# Mutating a minibinder against a DUF72 domain-containing protein

The target is a DUF72 domain-containing protein from an endosymbiont of Galathealinum brachiosum.

Target sequence: MIHDKTIRVGACDWDHAHWQGSFYPDDLPVDWRLTYYANEYSAVLVPESKWRSKEADFEQWADDVPEGFRFYFLTSRADEEDGSVVSLVNIYLGDMFAGFVQPEGNDQVDLIHFESKSLREWKGWLQEADSKVVFLTDENPGIKQLSEFQSLVQLMGL

Starting binder sequence: MTEEELRRRRERADRFLERQLRSVVGYFEAGEIPAETFGDALQRLITQDIRLRAIFAREAAALQ

All structures and binding changes described here are computed predictions rather than laboratory measurements.

## Design 1

Mutating the binder's Phe16 to Leu sends computed binding sharply down. From the first helix, Phe16 rests against the target's Thr35, Asp64, Val65 and Pro66. The smaller Leu keeps Val65 and Pro66 and touches Asp63, but leaves the others. Binder Arg8 and Arg12 also lose their salt bridges to target Asp95, so the cause may extend beyond the missing ring.

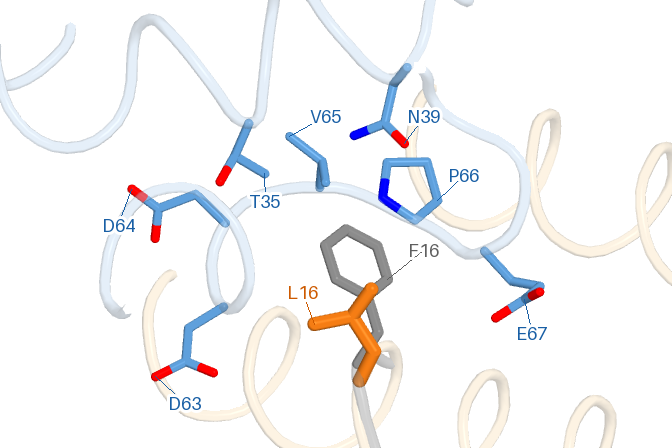
Phe16 to Leu near target Thr35, Val65 and Pro66, with the old side chain gray, the new one orange and target residues blue. Dashes in these pictures mark polar contacts in a single prediction; the text goes by what most predictions agree on, which may be fewer bonds.

## Design 2

With Val24 changed to Ala, predicted affinity is much lower. Both side chains touch the target's Trp32 from the first helix, but Ala offers the ring less nonpolar surface. That may loosen the fit, since binder Thr37 also slips off target Pro25.

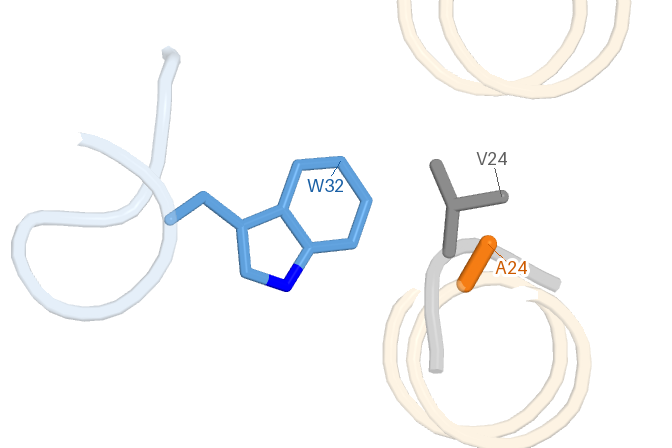
Val24 to Ala beside target Trp32.

## Design 3

Gln48 to Glu is expected to give a far weaker binder, and no reliable bound structure emerges. Gln48, in the second helix, lies against the target's Asn39 and Pro66. Glu has nearly the same shape, so its negative charge, close to target Glu67, is the likely problem.

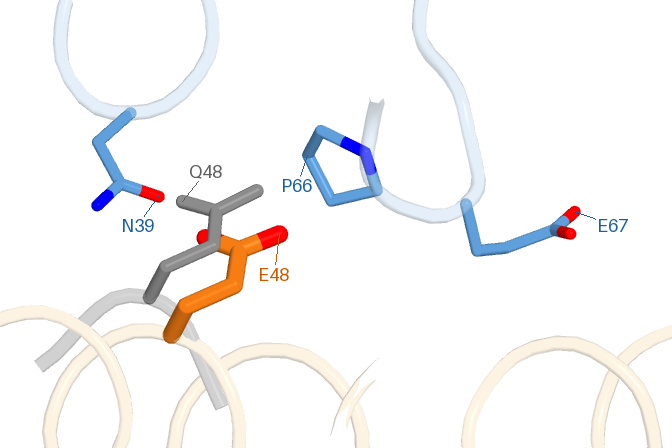
Gln48 to Glu near target Asn39, Pro66 and Glu67.

## Design 4

When Arg19 becomes Asp, computed binding drops steeply and the binder's position becomes uncertain. This first-helix arginine forms a salt bridge with the target's Asp63 and a hydrogen bond to its backbone. Asp probably replaces that attraction with repulsion.

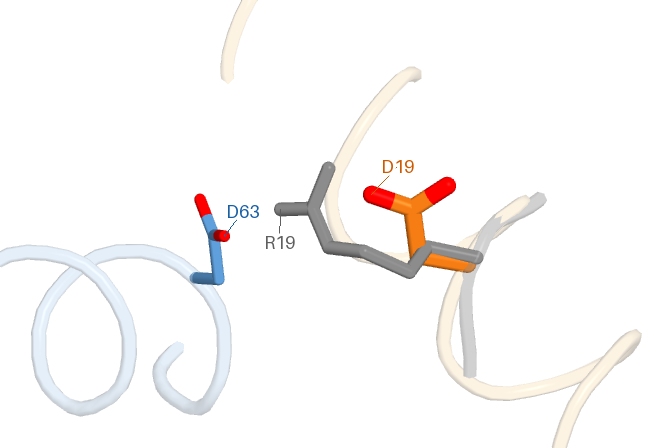
Arg19 to Asp, overlaid on the earlier pose, beside target Asp63.

## Design 5

Combining Arg19 to Tyr, Ala41 to His and Leu45 to Asp makes predicted affinity far lower, with no trustworthy complex. Besides removing the salt bridge to target Asp63, this puts polar groups where the second helix's Ala41 and Leu45 meet target Trp32. Burying them could be costly, but the mutations' effects cannot be separated.

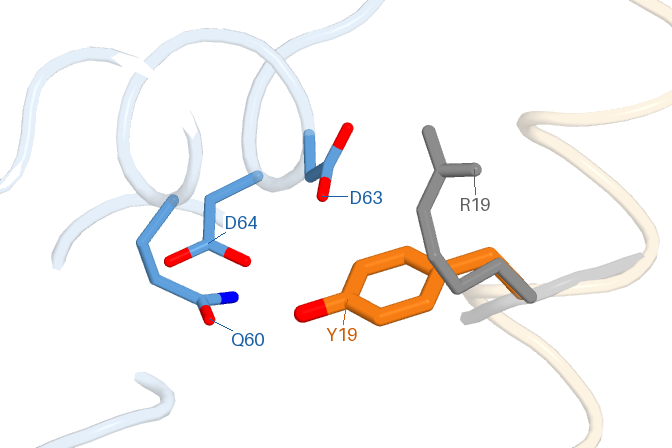
Arg19 to Tyr, overlaid on the earlier pose, near target Gln60, Asp63 and Asp64.

## Design 6

After Tyr27 to Gln, the design is expected to be a much weaker binder, and its docking is unresolved. Tyr27, in the first helix, covers the target's Pro29 and Trp32 and hydrogen-bonds to Asp31. Gln can form hydrogen bonds too, but lacks the broad ring that seems to suit this patch.

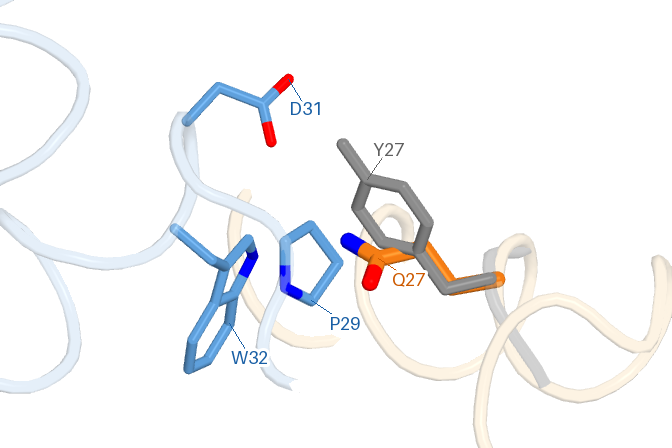
Tyr27 to Gln, overlaid on the earlier pose, near target Pro29, Asp31 and Trp32.

## Design 7

Changing Gln20 to Gly makes computed binding go up. Gln20, in the first helix, touches the target's Thr35 and hydrogen-bonds to Trp32 and the Asp63 backbone, whereas Gly only grazes Trp32. Losing contacts does not explain a gain, though removing the side chain may let the helix settle more comfortably. This becomes the best design so far, and Gly20 is carried forward.

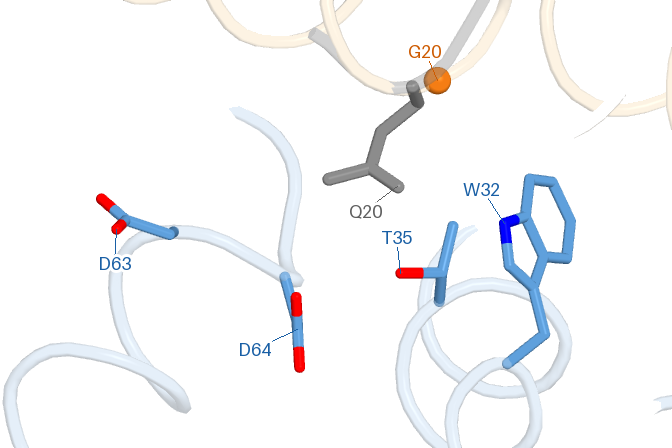
Gln20 to Gly near target Trp32, Thr35, Asp63 and Asp64.

## Design 8

With Arg9 to Tyr, Phe16 to Met and Ile33 to Lys together, predicted affinity falls far below that of the best design so far. No dependable structure shows why. The mutations remove Arg9's salt bridge to target Glu67, take away the Phe16 ring, and put a charge where Ile33 meets target Pro29. Any of these could contribute.

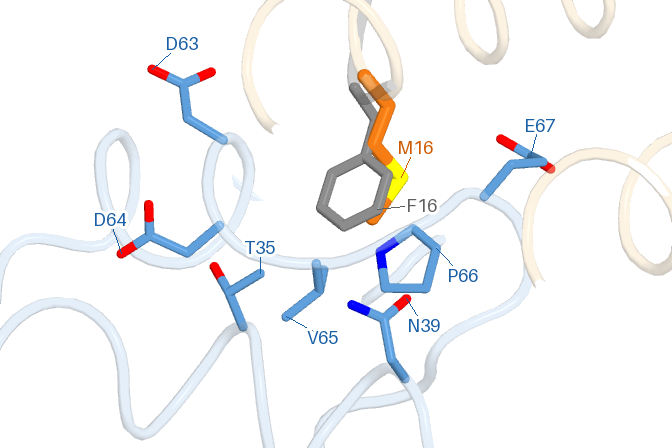
Phe16 to Met, overlaid on the earlier pose, near target Thr35, Asn39, Val65 and Pro66.

## Design 9

Arg12 to Leu takes computed binding a long way down, leaving the binding mode unclear. From the first helix, Arg12 forms a salt bridge with the target's Glu67. Leu can offer neither charge nor side-chain hydrogen bonds, which suggests this site needs a long, polar-tipped residue.

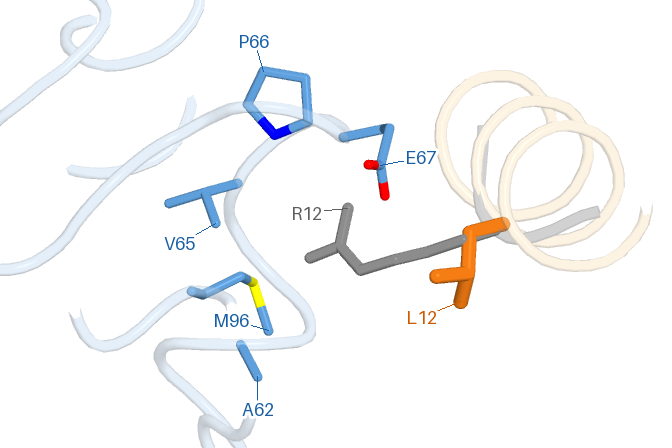
Arg12 to Leu, overlaid on the earlier pose, near target Ala62, Val65, Glu67 and Met96.

## Design 10

Replacing Leu45 with His is expected to make a far weaker binder, again without a credible complex. Leu45 presses on the target's Trp32, where the polar His ring is probably a poor substitute. Design 5, which included Asp here, is consistent with that reading.

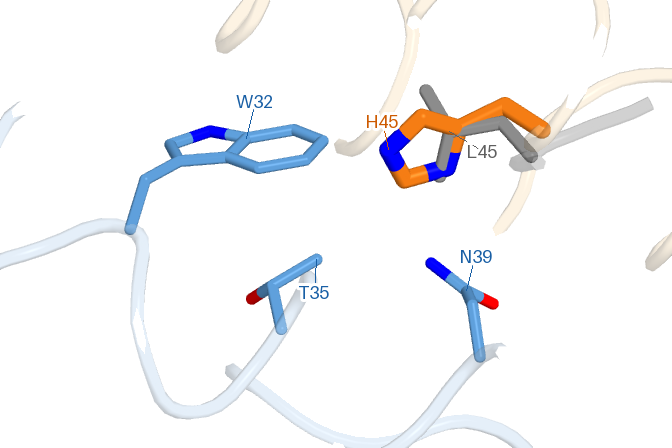
Leu45 to His, overlaid on the earlier pose, near target Trp32, Thr35 and Asn39.

## Design 11

For Arg12 to Ala, Tyr27 to Phe and Arg51 to Gln combined, predicted affinity is much lower and the binder cannot be placed reliably. Ala12 cannot pair with target Glu67, Phe27 lacks the hydroxyl that bonds to target Asp31, and Arg51 has no lasting target contact to lose. Design 9 makes position 12 a suspect, without clearing the others.

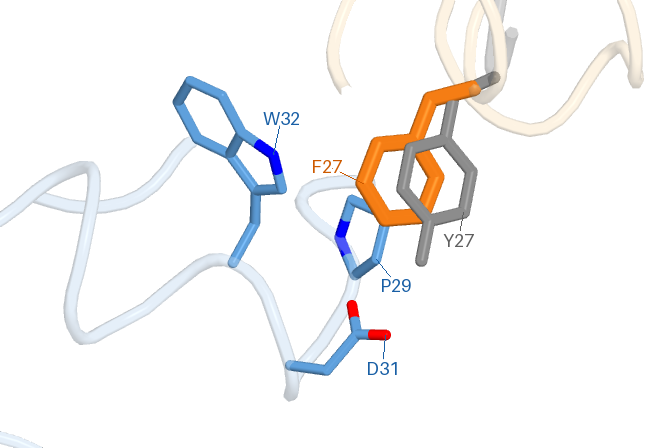
Tyr27 to Phe, overlaid on the earlier pose, near target Pro29, Asp31 and Trp32.

## Design 12

Computed binding goes down heavily when Leu52 becomes Phe. Leu52, in the second helix, touches the target's Glu67, and Phe keeps that contact while adding Pro66. The contacts do not explain the decline, and show that touching more of the target is no guarantee of improvement.

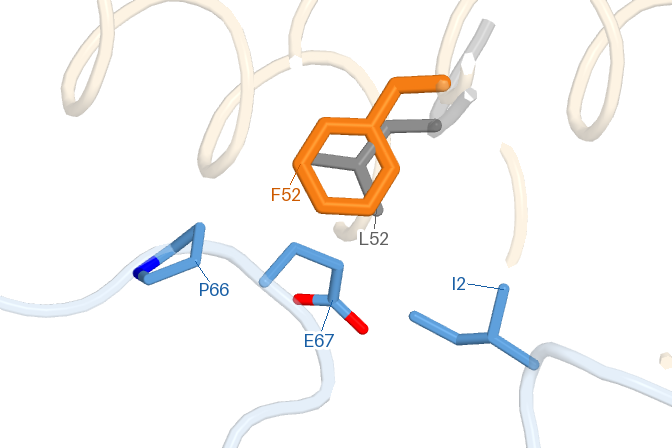
Leu52 to Phe near target Ile2, Pro66 and Glu67.

## Design 13

Ile33 to Val leaves predicted affinity far lower, with no well-defined complex. Ile33 sits in the loop between the binder's helices, against the target's Pro29. Val is only one carbon smaller, so this contact, or the loop's shape, may depend on a close fit.

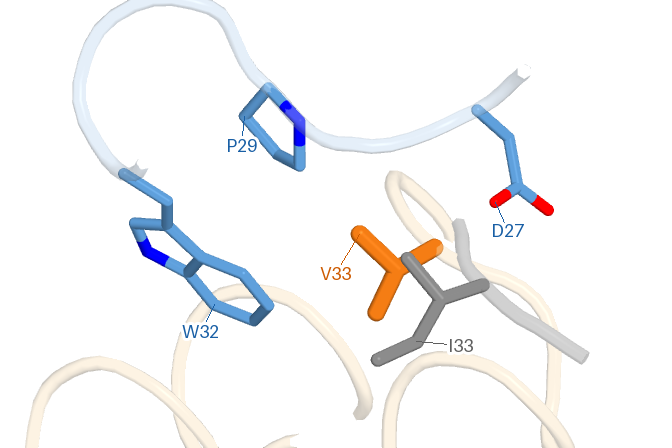
Ile33 to Val, overlaid on the earlier pose, near target Asp27, Pro29 and Trp32.

## Design 14

With Pro34 changed to Thr, the design is expected to be a stronger binder. In the binder's loop, Pro34 simply leans on the target's Asp27. Thr brings a hydroxyl and the backbone NH that proline lacks, and hydrogen-bonds to Asp27 through both side chain and backbone. Binder Ile33 and Thr37 now also nestle against Asp27, suggesting a better-anchored loop. Thr34 joins Gly20 in the best design so far.

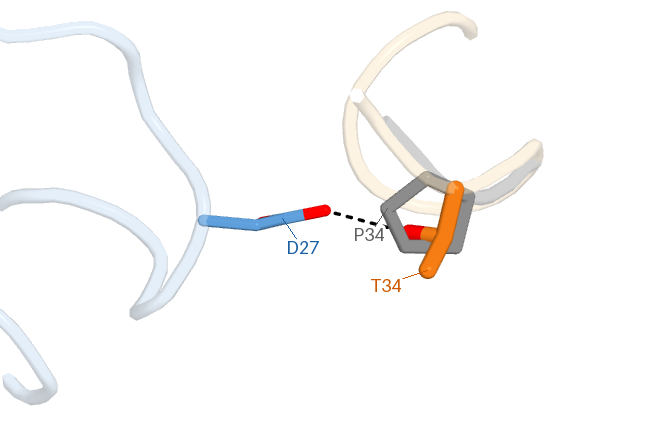
Pro34 to Thr beside target Asp27.

## Design 15

Arg51 to Gly leaves computed binding essentially unchanged. Neither residue makes a persistent target contact from this spot on the second helix, which probably explains the tolerance. Arg51 stays.

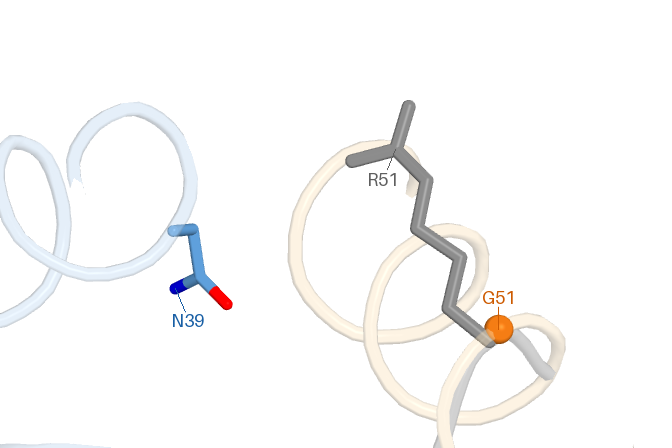
Arg51 to Gly near target Asn39.

## Design 16

Predicted affinity is about the same after Asp40 to Tyr. Asp40, in the second helix, touches and hydrogen-bonds to the target's Tyr36. The new ring gives up that bond but lies against both Tyr36 and Pro25, apparently an even trade. Asp40 is retained.

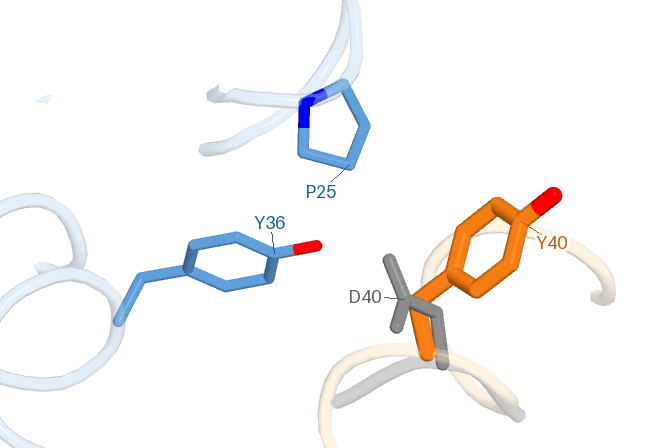
Asp40 to Tyr near target Pro25 and Tyr36.

## Design 17

Phe16 to Leu, now made alongside Gly20 and Thr34, barely moves computed binding. Leu again loses the target's Thr35, but this time keeps Asp64 as well as Val65 and Pro66. Binder Arg12 trades its salt bridges for hydrogen bonds to the backbone of target Ala62 and Val65. The contrast with Design 1 suggests that the ring's value depends on the surrounding sequence. Phe16 remains.

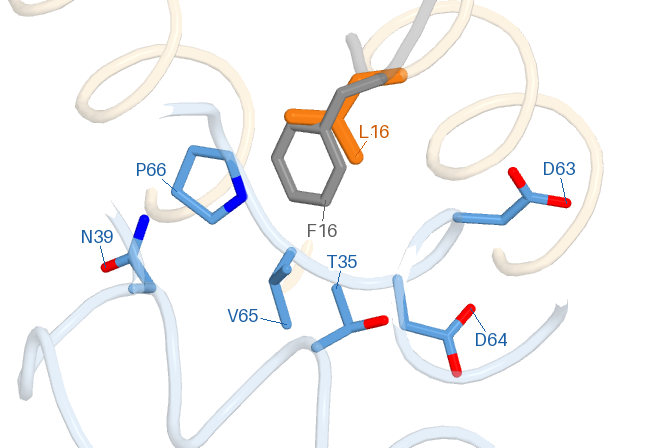
Phe16 to Leu near target Thr35, Asp64, Val65 and Pro66.

## Design 18

With Arg12 to Lys, Arg19 to Leu and Ala41 to Leu, predicted affinity is higher. Lys12 replaces salt bridges to the target's Glu67 and Asp95 with hydrogen bonds to the Ala62 and Val65 backbone, while lying along Glu67 and Met96. Leu19 still touches target Asp63, without a salt bridge, so Design 4 may reflect the added negative charge more than the lost arginine.

Leu41 reaches beyond target Trp32 to Leu28 and Tyr36, plausibly filling a hydrophobic space, although binder Asp40 loses Tyr36 and Leu52 loses Glu67. No single mutation can take the credit, and all three pass into the best design so far.

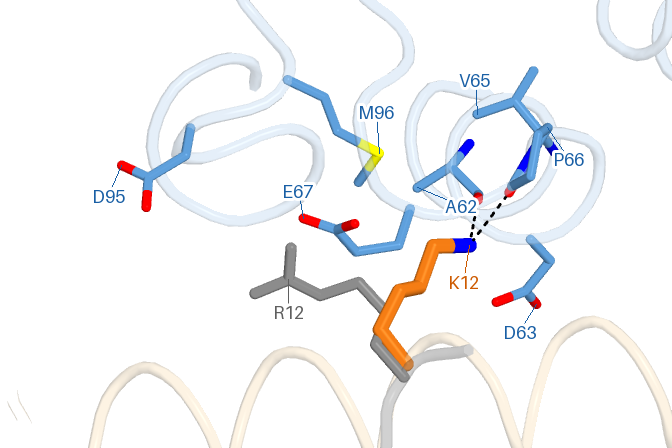
Arg12 to Lys near target Ala62, Val65, Glu67, Asp95 and Met96.

## Design 19

Computed binding goes down when Ser23 becomes Leu. Ser23, in the first helix, hydrogen-bonds to the target's Trp32, whereas Leu only rests against it. The extra nonpolar surface seems not to repay the lost bond, and Ser23 stays.

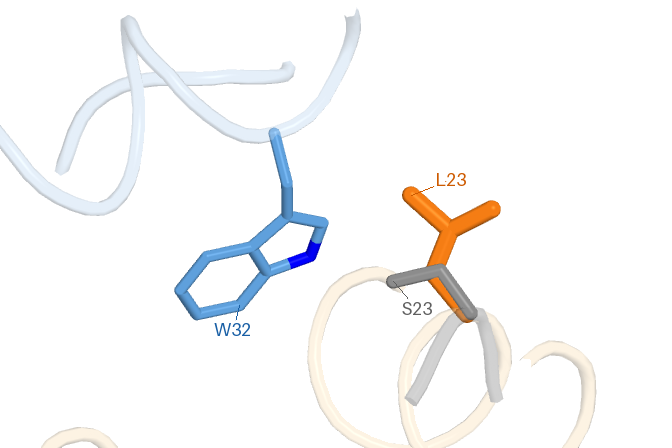
Ser23 to Leu beside target Trp32.

## What this target wants from a binder

The best overall is Design 18, which differs from the start by Lys12, Leu19, Gly20, Thr34 and Leu41. It is expected to be a much stronger binder than the starting design, and its interface is predicted with confidence.

Final binder sequence: MTEEELRRRREKADRFLELGLRSVVGYFEAGEITAETFGDLLQRLITQDIRLRAIFAREAAALQ

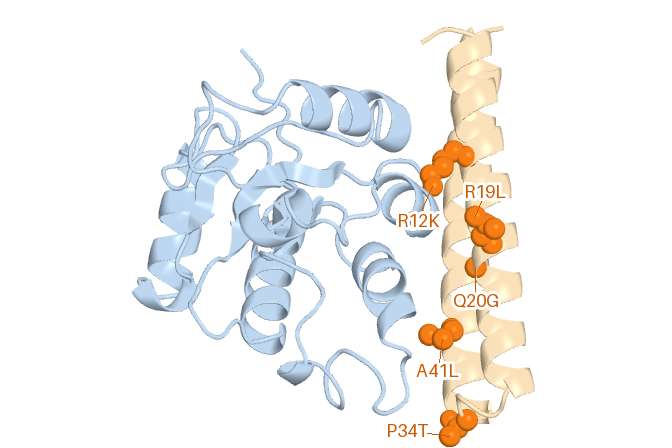
The final complex, with the target pale blue, the binder pale orange and side chains that differ from the start as orange spheres.

The predictions favor a close nonpolar fit around the target's Trp32 and Pro29, supplied by binder Val24, Tyr27, Ile33, Leu45 and, in the best combination, Leu41. Binder Phe16 covers target Val65 and Pro66, with Leu tolerated in only one of the backgrounds tried. Small hydroxyl side chains suit the nearby polar groups: binder Ser23 bonds to target Trp32, and Thr34 and Thr37 to target Asp27. Gly is preferred over Gln at binder position 20.

Toward the target's acidic residues, the predictions favor Lys or Arg at binder position 12. The final model also pairs binder Arg9, Arg15 and Arg44 with target Glu67, Asp63 and Glu40, respectively, though none of these arginines was mutated alone. Binder positions 40 and 51 appear more forgiving.

On the same computed evidence, avoid negative charge at binder positions 19 and 48, smaller side chains at 24 and 33, polar ones at 45, loss of the ring at 27, and Leu at 12 or 23 or Phe at 52.